# Refining a minibinder against LppJ

The target is the Mycobacteriaceae lipoprotein LppJ.

Target sequence: MRYVNTRRASALLGALALSVMLSGCGGGKLEMPTPSGATDIGGPTMTSSPPTPPGWNPKDVVPQSQQQAQETLLDYLRRTVKGLSSGITFDASRFGGVGSGNVGCDDDATAADGPTRFNVAFDIKVPPGTDNATLIQAFGDVWRSWGWYVYERDGFRKPNLFGFSPDGYVLRVVAAARDGFPPGLEGSTPCFPGKLARNDIAFPTVVTP

Starting binder: MRLSRSELLYIFALAFFRLFGDDPDAKPVFKAFNSGNSEEFFAEAAKFFKKNPKDLEEFMELFEERARIYR

Folding the sequences together gives this model.
Amino acid sequence: MRYVNTRRASALLGALALSVMLSGCGGGKLEMPTPSGATDIGGPTMTSSPPTPPGWNPKDVVPQSQQQAQETLLDYLRRTVKGLSSGITFDASRFGGVGSGNVGCDDDATAADGPTRFNVAFDIKVPPGTDNATLIQAFGDVWRSWGWYVYERDGFRKPNLFGFSPDGYVLRVVAAARDGFPPGLEGSTPCFPGKLARNDIAFPTVVTP
Amino acid sequence: MRLSRSELLYIFALAFFRLFGDDPDAKPVFKAFNSGNSEEFFAEAAKFFKKNPKDLEEFMELFEERARIYR
């Protein structure tokens, strides 16, 4: 037995970690036998999503720079928190460096300059006694008031809401990973050419009204 | 569907920090991640889960859920 009693529960994790770290552990990335498909992070899927709201039309707009994409995303986050009840903030302090950063857009990108998006993740800090399901619906109400396309997705922890702007931005709020934890908020810019990618543009760790 | 190394690192680290961000046993994992050394990060994460095997099951559920966002 090469592996100890964490073998059964940790076999998939061990393979994933080694694949990410070593690139040569059975073929680099973990070879997952999944149906082909686009990522859902950039837009709604036709098979699992409701009809779009009146007037929602996707724009064929690519950010001109990562700076502009980050500024637009931050504006949406600030507008979100201002539309919620008082005492709510978004806080990425416990996520270290992963709270914001660039992520590739293509499954088959092989070059460092492949299409890229900027992602953020926050805890939602709330007053004691806040009902998480009511909070998640409040996010949806704010995004709907902007004319965004908002719906709950199957396959994710419920309740959840994904909000899609016409210009390709995504915000999502998902029920807490553990009892007693706050819900999570994440956001993504549209994809932009990898040549525009930068790692030196600061993004706030805390977003307040 | 294949995920790049940077996507896997991002998805893994975010799921880890959402569950264990306040766990004192995870401090070496956070230090290793913040140093920028992904090999050290995964080595420290493996040590954490060896000490906390029930936490691995919970982590895998969240990680797999989040990986679906990027497919």

Every structure and binding outcome here is a computational prediction, untested by experiment.

## 1. What follows from changing the binder's arginine 2 to lysine, methionine 60 to leucine and glutamate 61 to lysine?

Predicted binding is about the same, so the starting binder remains the working design. Lys2 preserves the salt bridge to target Glu31, while Leu60 gives up methionine's contact with target Leu12. Position 61 had little contact to lose.

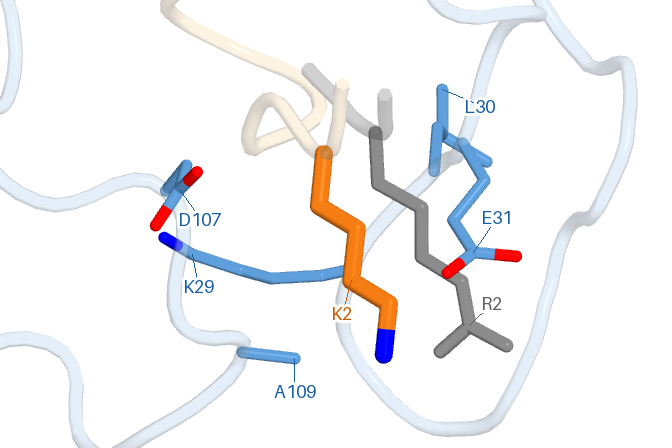
Arginine 2 (gray) to lysine (orange), with target Lys29 and Glu31 in blue. Dashes in these pictures mark polar contacts in a single prediction; some don't hold up in repeat predictions, and the text doesn't count them.

## 2. How does the binder fare with leucine 8 to isoleucine, tyrosine 10 to serine and arginine 18 to isoleucine?

No real change in affinity is expected, and the variant is set aside. In helix 1, little Ser10 loses tyrosine's packing against target Val98, Val103 and Asn119. Ile18 still meets target Phe95 but cannot form arginine's salt bridges, and Ile8 only grazes the target. Opposing effects could be cancelling.

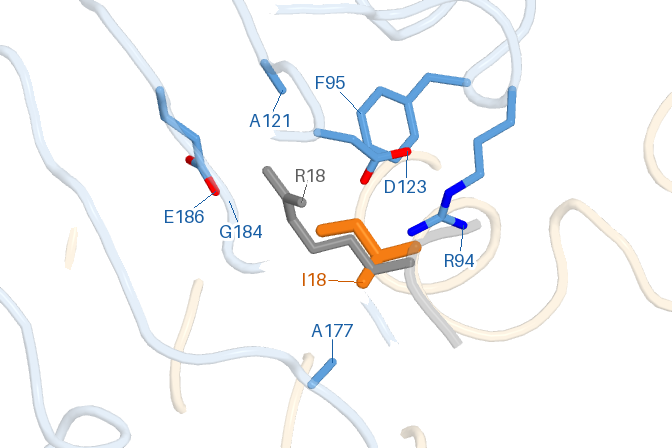
Arginine 18 to isoleucine, with target Phe95, Asp123 and Glu186.

## 3. What about phenylalanine 17 to glutamine, tyrosine 70 to methionine and arginine 71 to tyrosine?

These substitutions are expected to reduce affinity and are dropped. The variant cannot be placed reliably on the target. Previously, Phe17 lay against target Phe95 and Val98, and Tyr70 hydrogen-bonded to target Asn119. Losing either might matter, but neither is tested alone here.

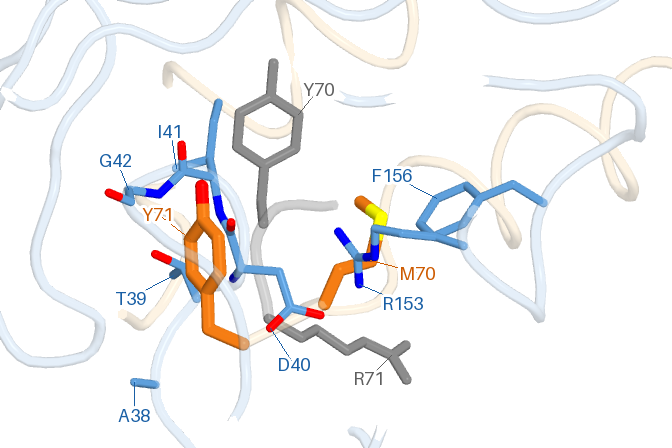
Arginine 71 to tyrosine and tyrosine 70 to methionine, overlaid on the earlier pose near target Ile41 and Phe156.

## 4. What happens with glutamate 39 to valine, glutamate 57 to leucine and glutamate 64 to lysine?

Predicted binding holds level, and the working design stays. None of these positions in helices 3 and 4 does more than brush the target, before or after, which probably explains their tolerance.

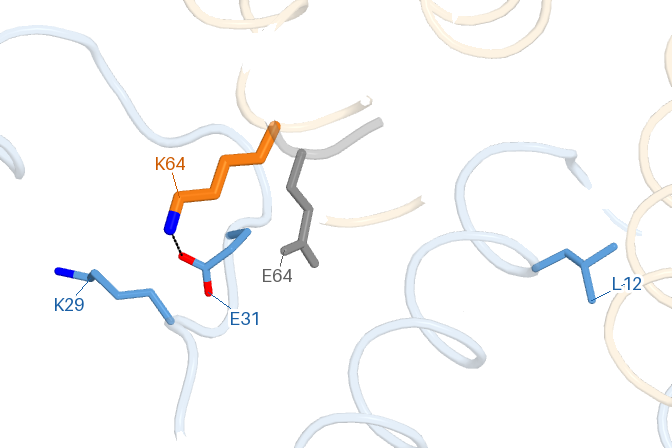
Glutamate 64 to lysine, with target Leu12, Lys29 and Glu31.

## 5. What does phenylalanine 20 to leucine do?

Expected affinity is essentially unchanged, so Phe20 stays. Its ring rests against target Arg178, which the smaller leucine hardly reaches. That packing appears dispensable.

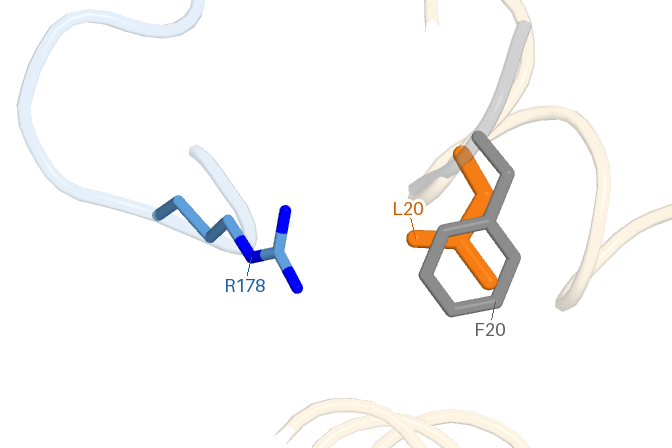
Phenylalanine 20 to leucine, with target Arg178.

## 6. And phenylalanine 17 to histidine?

Predicted binding is again similar, and Phe17 is retained. Histidine keeps the backbone hydrogen bond to target Arg94 and the packing on target Phe95, though it loses target Val98. A flat ring, even a polar one, seems adequate.

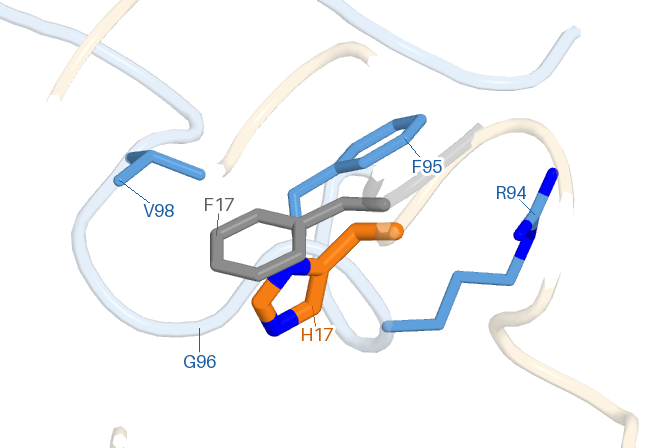
Phenylalanine 17 to histidine, with target Arg94, Phe95 and Val98.

## 7. What comes of leucine 3 to threonine, leucine 14 to phenylalanine and phenylalanine 33 to arginine?

Predicted binding is weaker, and the variant is discarded. No dependable pose emerges. Leu3 was marginal, but Leu14 fitted among target Phe95, Val98 and Ala121, and Phe33 covered target Gly97 and Val98. Added bulk or charge could disrupt this nonpolar patch.

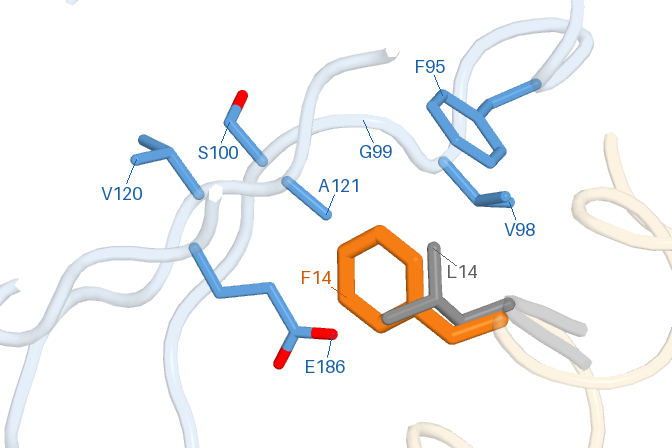
Leucine 14 to phenylalanine, with target Phe95, Val98 and Ala121.

## 8. How does leucine 19 to tyrosine turn out?

It is expected to reduce affinity, so Leu19 stays. Tyrosine keeps the contact with target Ala177 and the backbone hydrogen bond to target Arg178, but no longer packs against that arginine. The binder shifts and loses contacts elsewhere, suggesting that the larger ring fits poorly.

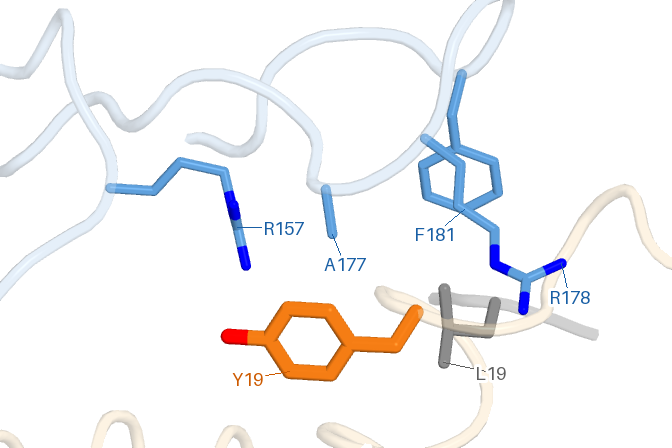
Leucine 19 to tyrosine, with target Ala177 and Arg178.

## 9. What does arginine 18 to isoleucine do alone?

Predicted binding is far stronger, and this becomes the working design. Isoleucine gives up salt bridges to target Asp123 and Glu186 while keeping the packing on target Phe95 and the backbone hydrogen bond to target Arg94. As the binder resettles, its Ser6 hydrogen-bonds to the backbone of target Gly104 and its Glu7 pairs with target Arg117.

A compact hydrophobic side chain may seat helix 1 better than a long, charged one. The companion substitutions in variant 2, perhaps especially the loss of Tyr10, apparently masked the benefit.

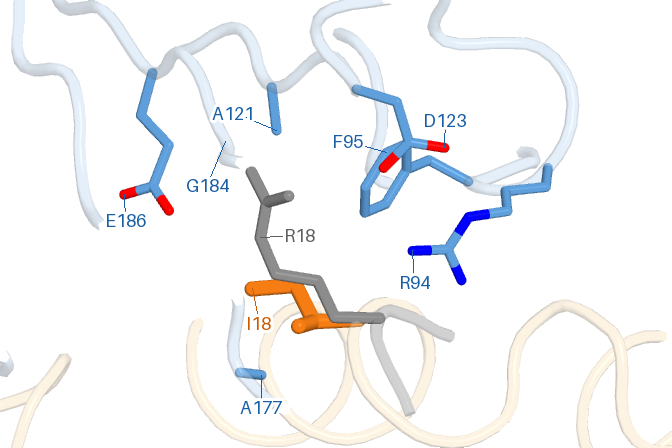
Arginine 18 to isoleucine, with target Arg94, Phe95, Asp123 and Glu186.

## 10. What is the effect of alanine 46 to glycine?

Expected affinity falls, and alanine is kept. Neither residue holds a steady contact with the target, so the interface offers no direct explanation. Flexible glycine may destabilize helix 3.

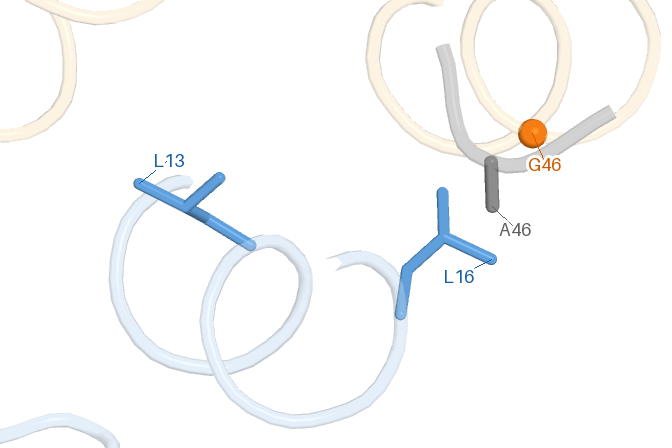
Alanine 46 to glycine, with target Leu13 and Leu16.

## 11. What follows from phenylalanine 63 to isoleucine, arginine 68 to lysine and isoleucine 69 to glycine?

Predicted binding barely moves, and the variant is not adopted. In helix 4, position 63 loses target Met32, position 68 its hydrogen bond to the backbone of target Gly155, and position 69 most of its contact with target Phe156, Phe162 and Arg172. New contacts from the binder's Ser4, Ser6 and Leu14 may compensate.

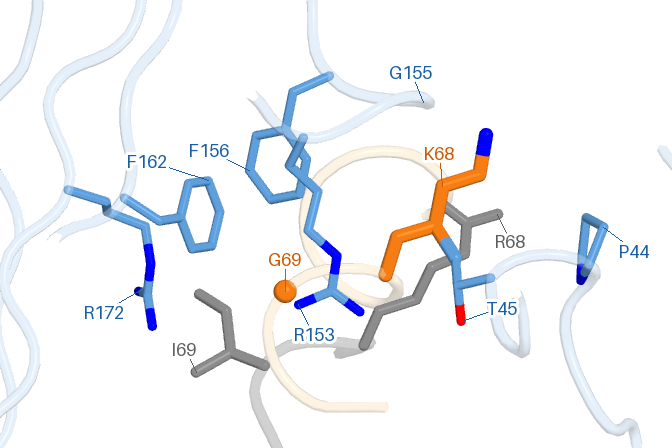
Isoleucine 69 to glycine and arginine 68 to lysine, with target Gly155, Phe156 and Arg172.

## 12. What about arginine 5 to tyrosine, phenylalanine 63 to methionine and glutamate 65 to serine?

A large reduction in affinity is expected, so none is kept. Position 5 remains peripheral, and Met63 still meets target Met32. Ser65, however, loses glutamate's salt bridge and hydrogen bond to target Arg157, along with its packing on target Phe156. This is the likeliest cause, though the binder's Glu7 also parts from target Arg117.

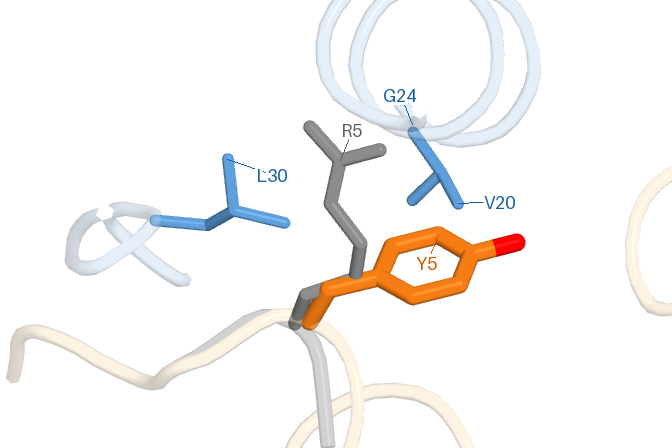
Arginine 5 to tyrosine, with the earlier binder overlaid on the new pose near target Val20, Gly24 and Leu30.

## 13. What happens with serine 4 to threonine, phenylalanine 33 to tyrosine and glutamate 64 to lysine?

Together they are expected to enhance affinity, and all three enter the working design. Thr4, with its extra methyl group, touches target Asp106 as well as Asp107. Tyr33 preserves aromatic packing on target Gly97 and Val98, and Lys64 skims target Ile41. No single substitution can be credited.

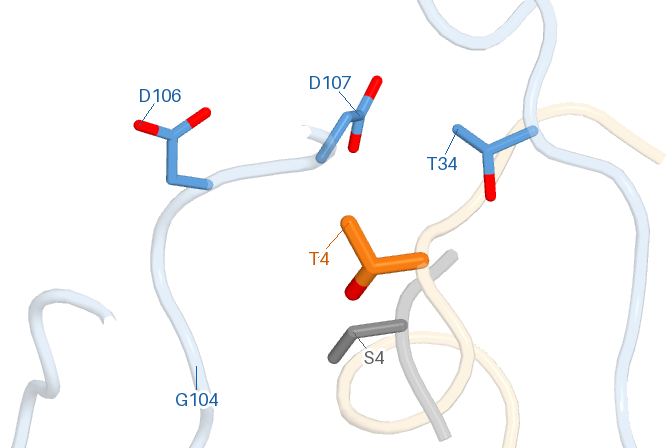
Serine 4 to threonine, with target Asp106 and Asp107.

## 14. How does phenylalanine 59 to isoleucine fare?

Predicted binding weakens, so Phe59 stays. Neither side chain steadily touches the target, yet the pose shifts and the binder's Arg66 loses its packing on target Val174 and Glu186. The ring may support helix 4 from within the binder.

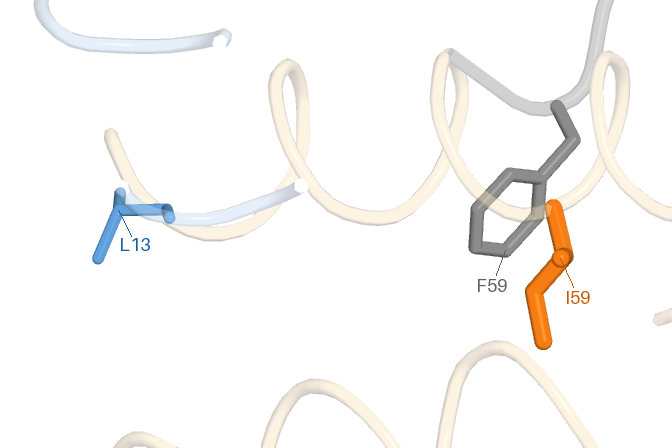
Phenylalanine 59 to isoleucine, with target Leu13.

## 15. What does phenylalanine 17 to arginine do?

Predicted binding is far weaker, and the substitution is rejected. Arginine retains the old contacts and even adds a hydrogen bond to the backbone of target Phe95, but the binder's Tyr33 and Asn34 lose target Gly97. Since histidine was tolerated earlier, the trouble may be a long, positively charged side chain on a nonpolar patch beside target Arg94.

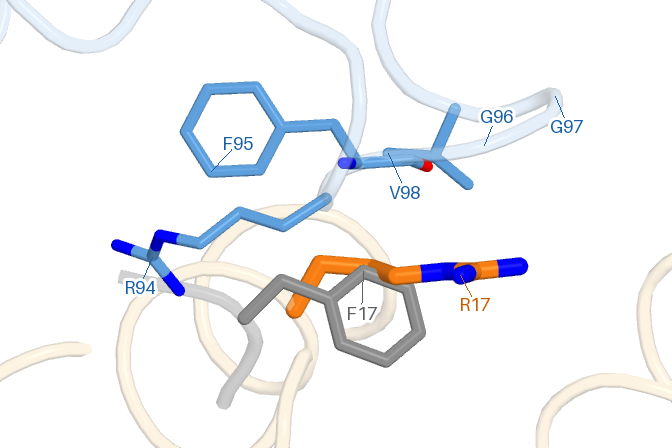
Phenylalanine 17 to arginine, with target Arg94, Phe95 and Val98.

## 16. What comes of leucine 3 to phenylalanine, phenylalanine 49 to tryptophan and arginine 66 to asparagine?

Expected affinity drops sharply, and the working design stands. Positions 3 and 49 make no lasting target contact either way. The shorter, neutral Asn66 loses arginine's salt bridge to target Glu186 and its packing on target Val174. That is a plausible cause, although bulky Trp49 might also strain the fold.

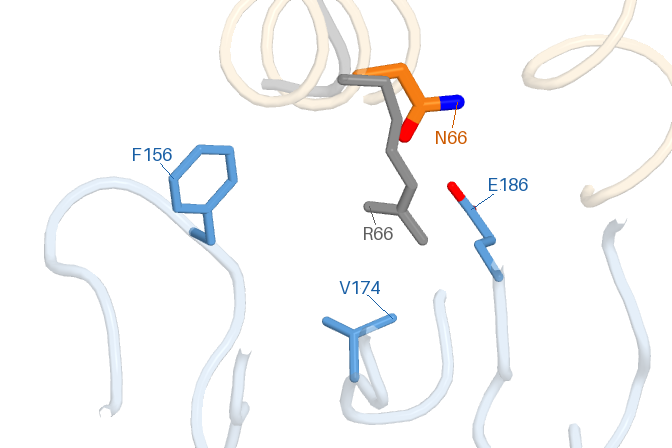
Arginine 66 to asparagine, with target Val174 and Glu186.

## What LppJ wants from a binder

The best design is variant 13, which carries Ile18, Thr4, Tyr33 and Lys64 and is predicted to bind far more strongly than the starting binder.

Final sequence: MRLTRSELLYIFALAFFILFGDDPDAKPVFKAYNSGNSEEFFAEAAKFFKKNPKDLEEFMELFKERARIYR

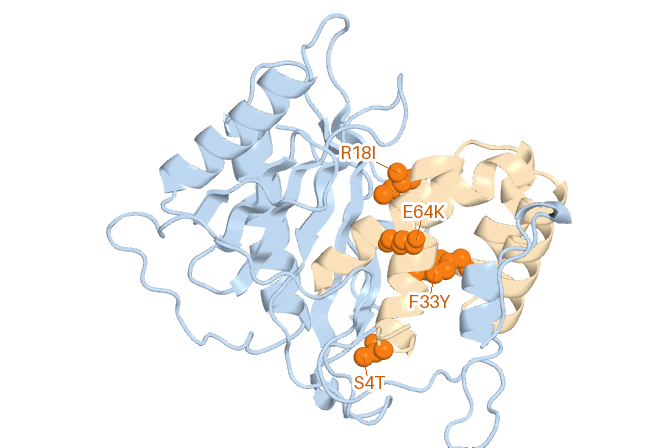
The final complex, with the target pale blue, the binder pale orange and substituted side chains as orange spheres.

The predictions favor uncharged packing over target Phe95, Gly97 and Val98. Isoleucine at binder position 18 is the clearest gain, alongside rings at 17 and 33 and probably Tyr10. Beyond that patch, they appear to favor complementary charges: binder Glu65 with target Arg157, binder Arg66 with target Glu186, and binder Glu7 with target Arg117, though none is tested alone.

They also favor keeping Leu19 against target Arg178, and keeping Ala46 and Phe59, which may support the fold. They disfavor arginine at binder positions 17 and 18, tyrosine at 19 and, less certainly, short neutral side chains at 65 and 66.